# Shaping a minibinder for a Spirochaetales oxidase-family protein

The binder covers a surface made of exposed strands, neighbouring helices and loops rich in aromatic and aliphatic side chains. That surface belongs to a pyridoxamine 5'-phosphate oxidase family protein from a Spirochaetales bacterium. Every structure and binding outcome here is computed, and none comes from an experiment.

Target sequence: MTAHDFMEKFRLMLEDTQSGILATTDSEGYPNMRYMTPTLVPGKDGLLYAVTAQHFPKVTDIAKNSRVSWLFTAARTREVYSLRGLIRVIDNPRFKSEILEQLGKGLETFWKLNEDPSLLVCLETVLESAEYFNPKTAEKSQVSFAS

The 83-residue starting binder, our first lead: SSSRELERAWRRFKREMRRLFREIRRLARESGGDADMFVNPRGSLILDVAFNPGSPNAARIAALIARAFRARRRYRRRLARLA

Computed backbone of the complex, before any changes:
Amino acid sequence: MTAHDFMEKFRLMLEDTQSGILATTDSEGYPNMRYMTPTLVPGKDGLLYAVTAQHFPKVTDIAKNSRVSWLFTAARTREVYSLRGLIRVIDNPRFKSEILEQLGKGLETFWKLNEDPSLLVCLETVLESAEYFNPKTAEKSQVSFAS
Amino acid sequence: SSSRELERAWRRFKREMRRLFREIRRLARESGGDADMFVNPRGSLILDVAFNPGSPNAARIAALIARAFRARRRYRRRLARLA
């Protein structure tokens, strides 16, 4: 499977499944995982975007170790997508607003369900490699992304 | 397809999602994690749920997240019918 073919399959899966797991490494060297709702942005090839709260420990952890993994299991087919890359917090205010608009169709309409105030931050993962697995056919593919 | 019907659909969706969020956050916090969830009237859902994979709560958190996405799909279908 080519990197292009992987990204097409991944894009279609993400439109249907919508959530995945982000794994980061903390200061003690342990992996920490959470469900998130990442997205692809047209024209931003090889980049995966997500939103998190500023106060969550992962924001500090990724500043110290930017190597991350993403794991997705397709909701209907159970196909598994494993991606690796380098993550960072987006600090450009205009770009942050653009990504939030893509995720929610308008920044000003987002609001929290919890009662605590928080700042939203955007995360950008530069993809380096990925693995695909189909549990029905046992098909397995590994791809690398050019930088 | 009135604005009253849209407002009632949004309030019902918001109420259901708030209930799901409270349980997800409670279970995540029992395991040393935390959770945030955001929705808007157009049916966007932003999720950030930390969990301990060794916790007895891990499977239940996953099930509640799946319920949240099913509720979102029902709401978005209603929006499409009312448009």

Changes always name binder residues, and each mutant is built on and compared with the current lead.

## The paired strands and their surroundings

What does Phe38Trp/Arg42Leu/Phe69Leu do? Predicted affinity rises, and this mutant becomes the current lead. In the binder's first strand, Phe38 lay against the target's Lys112 and Leu120. Trp38 keeps Leu120 and trades Lys112 for Ala53 and Leu107 through Thr109. The loop change gives up a hydrogen bond to the target's Lys105, while Leu69, in the second helix, adds one to the target's Gln18. The larger ring plausibly fills its site better, though the changes cannot be credited separately.

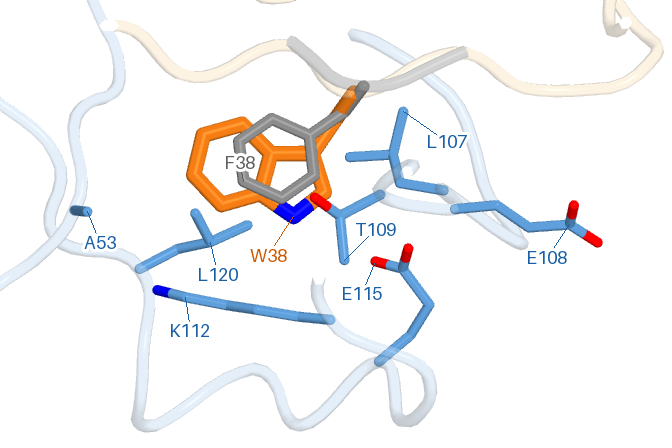
Phe38Trp near the target's Ala53, Leu107, Lys112 and Leu120, with the old side chain gray, the new one orange and target residues blue. In every panel, a dashed line is a polar contact in that particular model; some don't hold up in repeat predictions, and the text doesn't count them.

How does Leu47Phe/Phe51Tyr fare? It is expected to be a weaker binder. Phe47, in the second strand, keeps the backbone bond to the target's Thr37 and reaches Ser19, Tyr35 and Met36. But the binder shifts, and loop residue 51 retains only the target's Tyr35, losing Arg34 and its backbone pairing with Met33. Extra bulk may dislodge the strand.

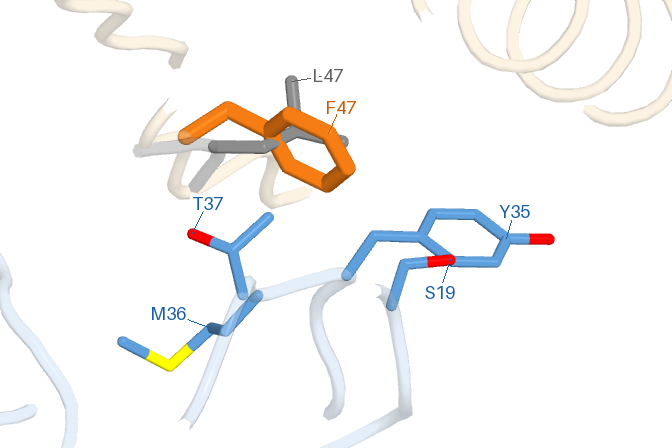
Leu47Phe beside the target's Ser19, Tyr35, Met36 and Thr37.

And Arg29Tyr/Val49Trp/Phe51Val? Predicted affinity falls sharply, with no reliable binding arrangement. Arg29, in the first helix, had no lasting contact, whereas Val49 and Phe51 paired with the backbone of the target's Tyr35 and Met33. Enlarging one and shrinking the other could spoil that fit.

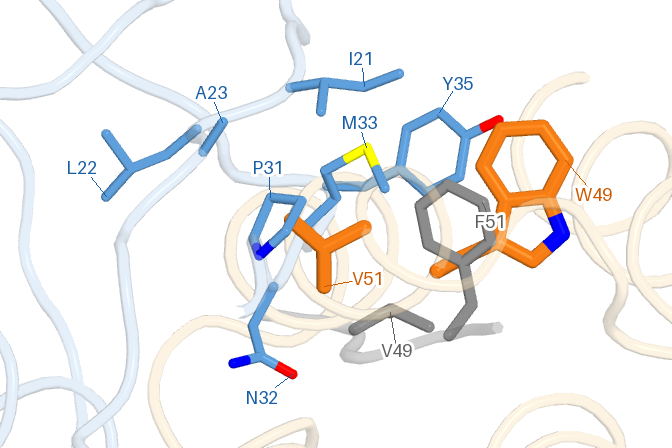
Phe51Val and Val49Trp, overlaid on the earlier pose, near the target's Ile21, Met33 and Tyr35.

## Facing the target's aromatic loops

What follows from Arg18Asp/Asp34Tyr/Pro41Leu? A much weaker binder is predicted, and its placement is uncertain. Arg18, in the first helix, rested on the target's Phe110. Loop residues Asp34 and Pro41 only grazed the target, at Phe56 and Lys105–Gly106 respectively. Losing arginine's reach or proline's rigidity might be responsible.

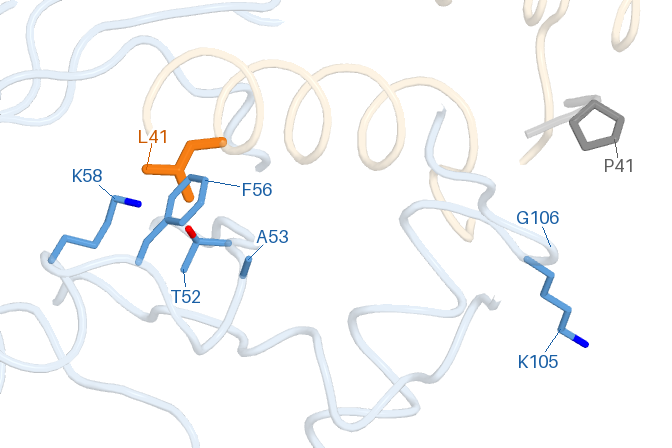
Pro41Leu, overlaid on the earlier pose, with the target's Phe56, Lys58, Lys105 and Gly106.

What about Phe21Leu/Ala62Val? Predicted affinity drops steeply. Phe21, in the first helix, met the target's Phe110 and Trp111, while Leu21 meets Leu113 and Asn114 in a shifted pose. Position 62 brushes the target's Tyr35 either way. New salt bridges to the target's Asp116 do not rescue the mutant, which may miss the broad aromatic face.

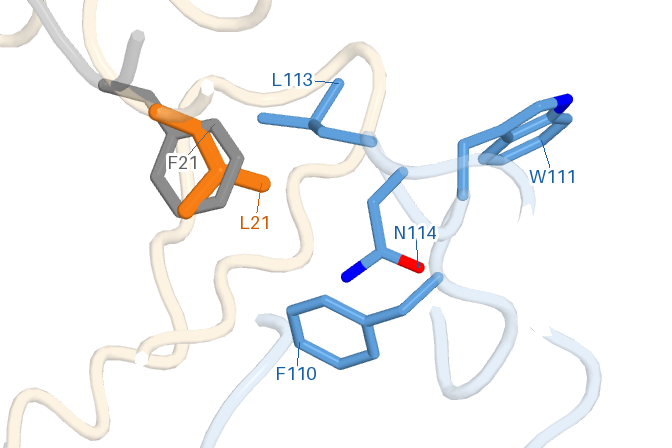
Phe21Leu with the target's Phe110, Trp111, Leu113 and Asn114.

Where does Ala35Ser/Val39Thr lead? To a far weaker predicted binder that finds no dependable pose. Both changes add a hydroxyl to the first strand. Ala35 skimmed the target's Phe56 and Trp111, and Val39 touched Phe110 while pairing with the backbone of Glu108. Such nonpolar surroundings may offer hydroxyls little in exchange for the water they shed.

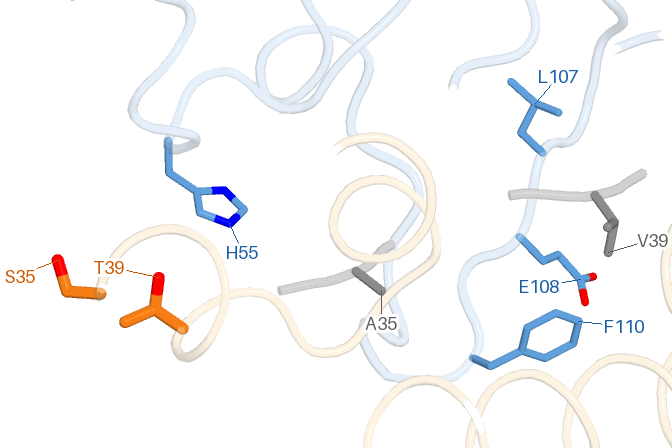
Val39Thr and Ala35Ser, overlaid on the earlier pose, near the target's His55, Leu107, Glu108 and Phe110.

## Strand side chains and the flanking helices

How does Arg25Ile/Asp48Leu compare? Predicted affinity is essentially unchanged, so the current lead stays. Asp48, in the second strand, hydrogen-bonded to the target's Thr52 and formed a salt bridge with Lys58. Leu48 instead nestles among the target's Met36, Thr52, Ala53 and Phe56. In the first helix, position 25 leaves the target's Trp111 and just reaches Asn114. Nonpolar contact may substitute for the lost polar bonds.

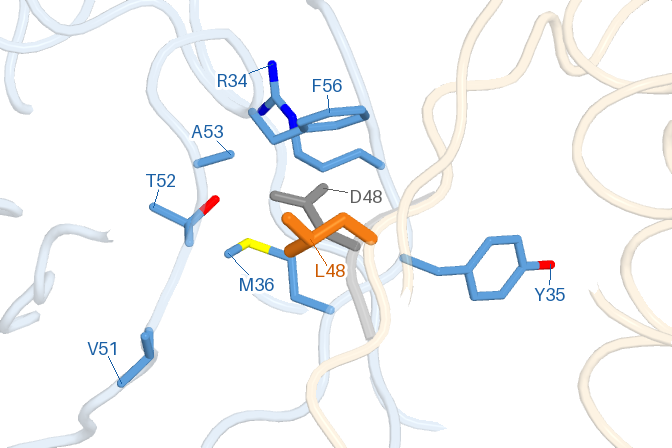
Asp48Leu among the target's Met36, Thr52, Ala53 and Phe56.

What happens with Asn40Gln/Ile65Thr? Predicted affinity falls a long way, leaving the pose unresolved. Asn40, in the first strand, bonded to the backbone of the target's Lys105 and touched Leu107. Ile65, in the second helix, leaned on the target's Tyr35. A longer amide may overshoot its partner, and threonine offers a ring less nonpolar surface.

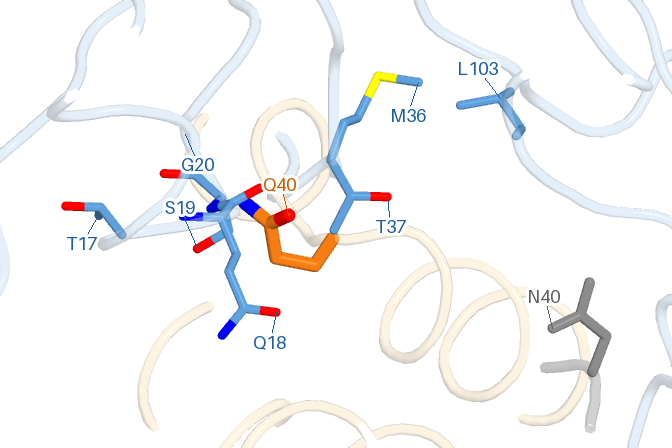
Asn40Gln, overlaid on the earlier pose, near the target's Gln18, Ser19, Thr37 and Leu103.

And Ile46Leu/Phe51Ile? This mutant is expected to bind much more weakly, with no trustworthy placement. Ile46, in the second strand, sat against the target's Val51 and Leu103, and Phe51 covered Met33 through Tyr35. Both sites stay hydrophobic, so branching and ring shape probably matter too.

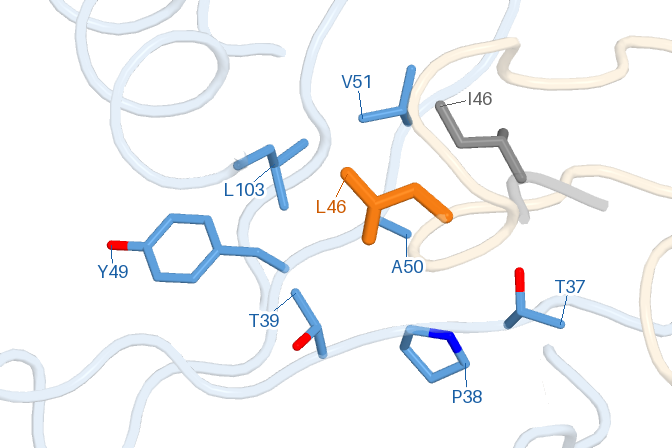
Ile46Leu near the target's Thr37, Val51 and Leu103.

What comes of Asp48Trp/Ala50Ile? Predicted affinity plunges, and no clear pose emerges. Both changes enlarge the second strand, where Asp48 engaged the target's Thr52, Phe56 and Lys58, and Ala50 lightly touched Met33 and Arg34. Since leucine was accommodated at 48, crowding seems likelier than lost charge.

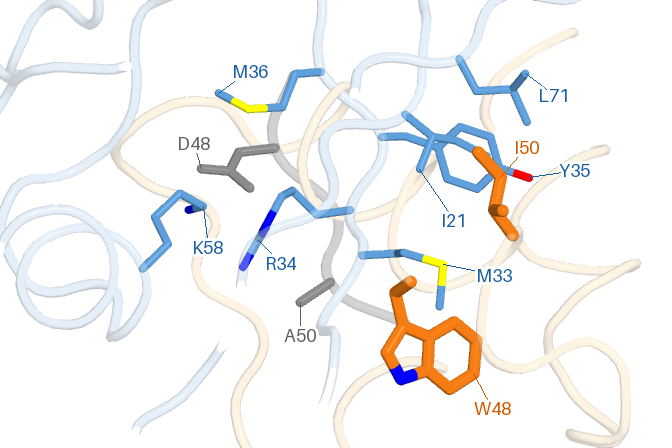
Asp48Trp and Ala50Ile, overlaid on the earlier pose, near the target's Met33, Arg34, Met36 and Lys58.

How about Arg18Leu/Val49Glu? The mutant is expected to be a far weaker binder, its position undefined. It replaces the arginine that met the target's Phe110 and puts a charge where the strand pairs with the target's Tyr35. Like tryptophan, glutamate lacks valine's compact, strand-favoring shape, which may matter here.

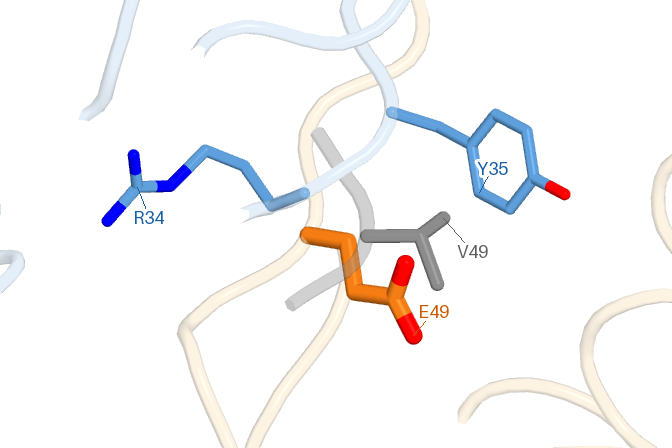
Val49Glu beside the target's Arg34 and Tyr35.

What does Arg18Val/Leu47Met bring? Predicted affinity falls heavily, without a credible pose. Leu47 lay along the target's Thr37 and bonded to it through the backbone, and flexible methionine may support that less well. Aspartate, leucine and valine at binder position 18 have all accompanied large losses, suggesting a role for arginine, though none was tested alone.

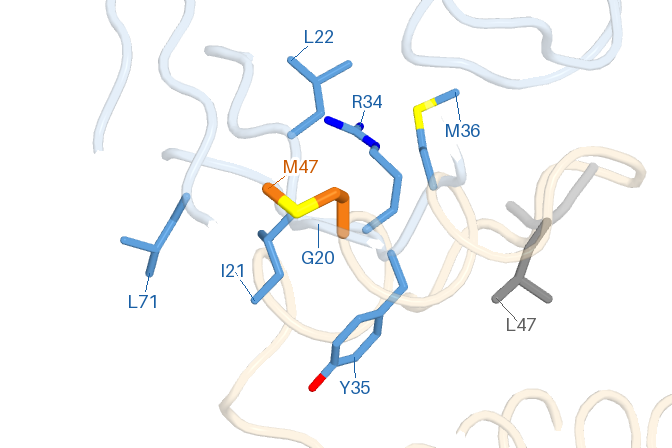
Leu47Met, overlaid on the earlier pose, near the target's Ile21, Tyr35 and Met36.

## The rim, the second strand and the connecting loop

What is the effect of Asp36Glu/Arg72Gln? It is expected to be a stronger binder and takes over as the current lead. In the first strand, Asp36 touched the target's Phe56 and Trp111 and bonded to Thr109. Glu36 keeps Phe56 and bonds to Asn114 instead. Gln72, in the second helix, preserves arginine's hydrogen bond to the target's Gln18, and binder Trp10 gains the target's Trp111. Glutamate's reach may help, but the starting Asp36 also bonded to Asn114, so the explanation is incomplete.

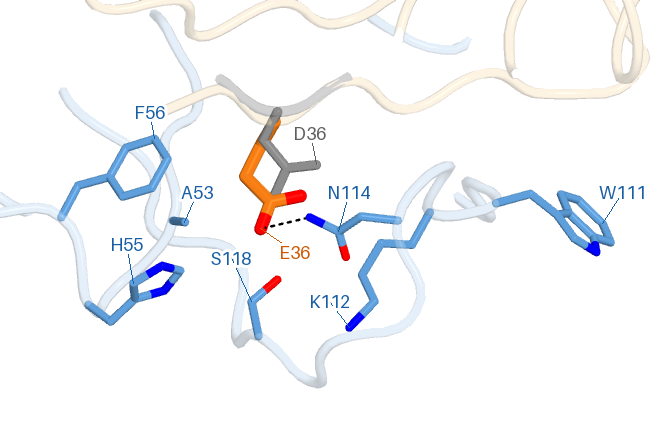
Asp36Glu near the target's His55, Phe56, Trp111 and Asn114.

And Ser44Gly/Ile61Glu? Predicted affinity rises, making this the current lead. Ser44, in the second strand, bonded to the backbone of the target's Leu103 and touched Gly104 and Phe110, all of which Gly44 merely skims. Position 61, in the second helix, stays marginal to the target's Tyr35. Binder Asn40, however, gains the target's Gly104 and a bond to the Thr109 backbone. Glycine perhaps lets the target's loop settle closer, though Glu61 could also contribute.

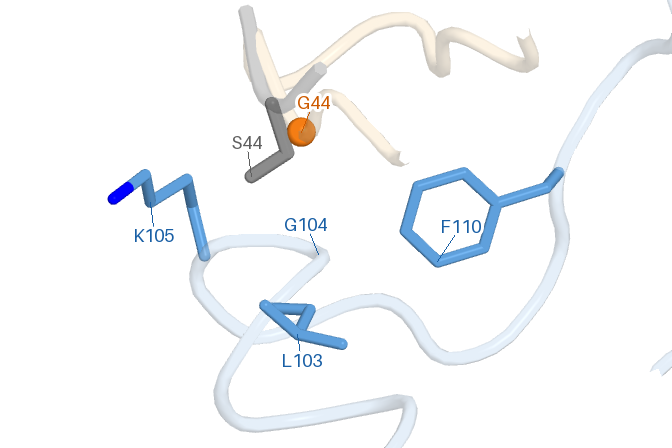
Ser44Gly beside the target's Leu103, Gly104, Lys105 and Phe110.

How does Leu45Glu/Asp48Glu turn out? Predicted affinity falls drastically, and the pose becomes unreliable. In the second strand, Leu45 made a backbone bond to the target's Thr37, while Asp48 sat by Met36 and Phe56 and bonded to Thr52 and Lys58. Glu48 keeps the charge but may be too long, or a charge at 45 may unsettle the strand.

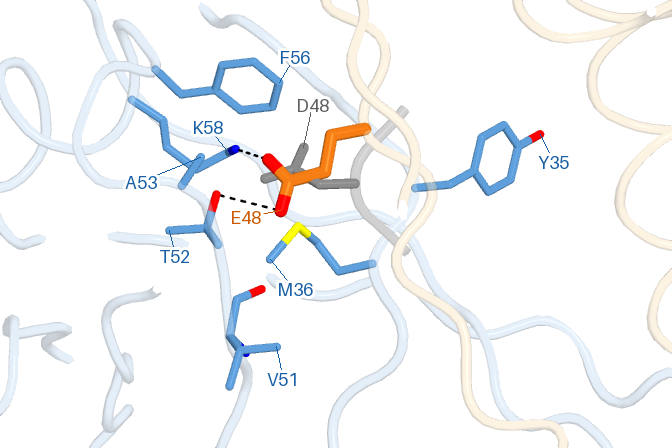
Asp48Glu among the target's Met36, Thr52, Phe56 and Lys58.

What about Pro41Met/Leu42Met? A much weaker binder is expected, in a different pose. In the loop between the strands, Pro41 contacted the target's Leu107 and Trp111, and Leu42 lay across Lys105 through Leu107. Met41 only brushes the target's Thr37, and Met42 has no stable partner. Both proline replacements accompanied large losses, consistent with a loop that needs a fixed shape.

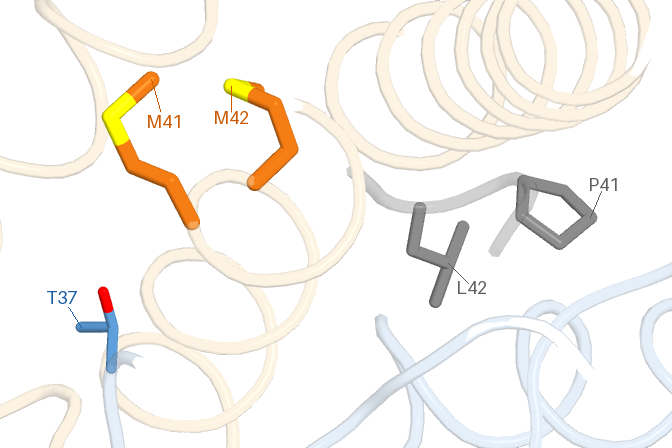
Leu42Met and Pro41Met, with the old binder overlaid on the new pose, near the target's Thr37.

## What this target wants

The best design carries Asp36Glu/Phe38Trp/Arg42Leu/Ser44Gly/Ile61Glu/Phe69Leu/Arg72Gln. It is predicted to bind far more strongly than the start, with a confidently modelled interface.

Final sequence: SSSRELERAWRRFKREMRRLFREIRRLARESGGDAEMWVNPLGGLILDVAFNPGSPNAAREAALIARALRAQRRYRRRLARLA

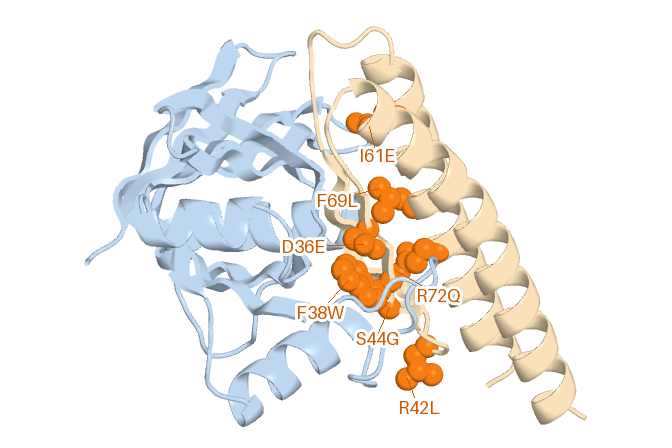
The whole final complex, with the target pale blue, the binder pale orange and side chains that differ from the start as orange spheres.

The predictions favor a binder whose strands pair with the target's backbone: positions 45, 47, 49 and 51 along the target's Met33 to Thr37, and positions 37 and 39 with its Leu113 and Trp111. They favor nonpolar Val39, Leu45, Ile46, Leu47, Val49 and Ile65, with aromatic rings at Phe21, Trp38 and Phe51.

Against the target's Gly104–Trp111 loop, the preferred binder residues are a short amide at Asn40, rigid Pro41, nonpolar Leu42 and tiny Gly44. Position 48 appears to suit a compact side chain, either aspartate or leucine. At the rim, Glu36 and Gln72 supply hydrogen bonds to the target's Asn114 and Gln18.

The predictions argue against extra bulk or charge along the second strand, hydroxyls at 35 and 39, and replacing the binder's Arg18, Pro41 or Phe51. Because every mutant combined changes, these single-position preferences remain inferences.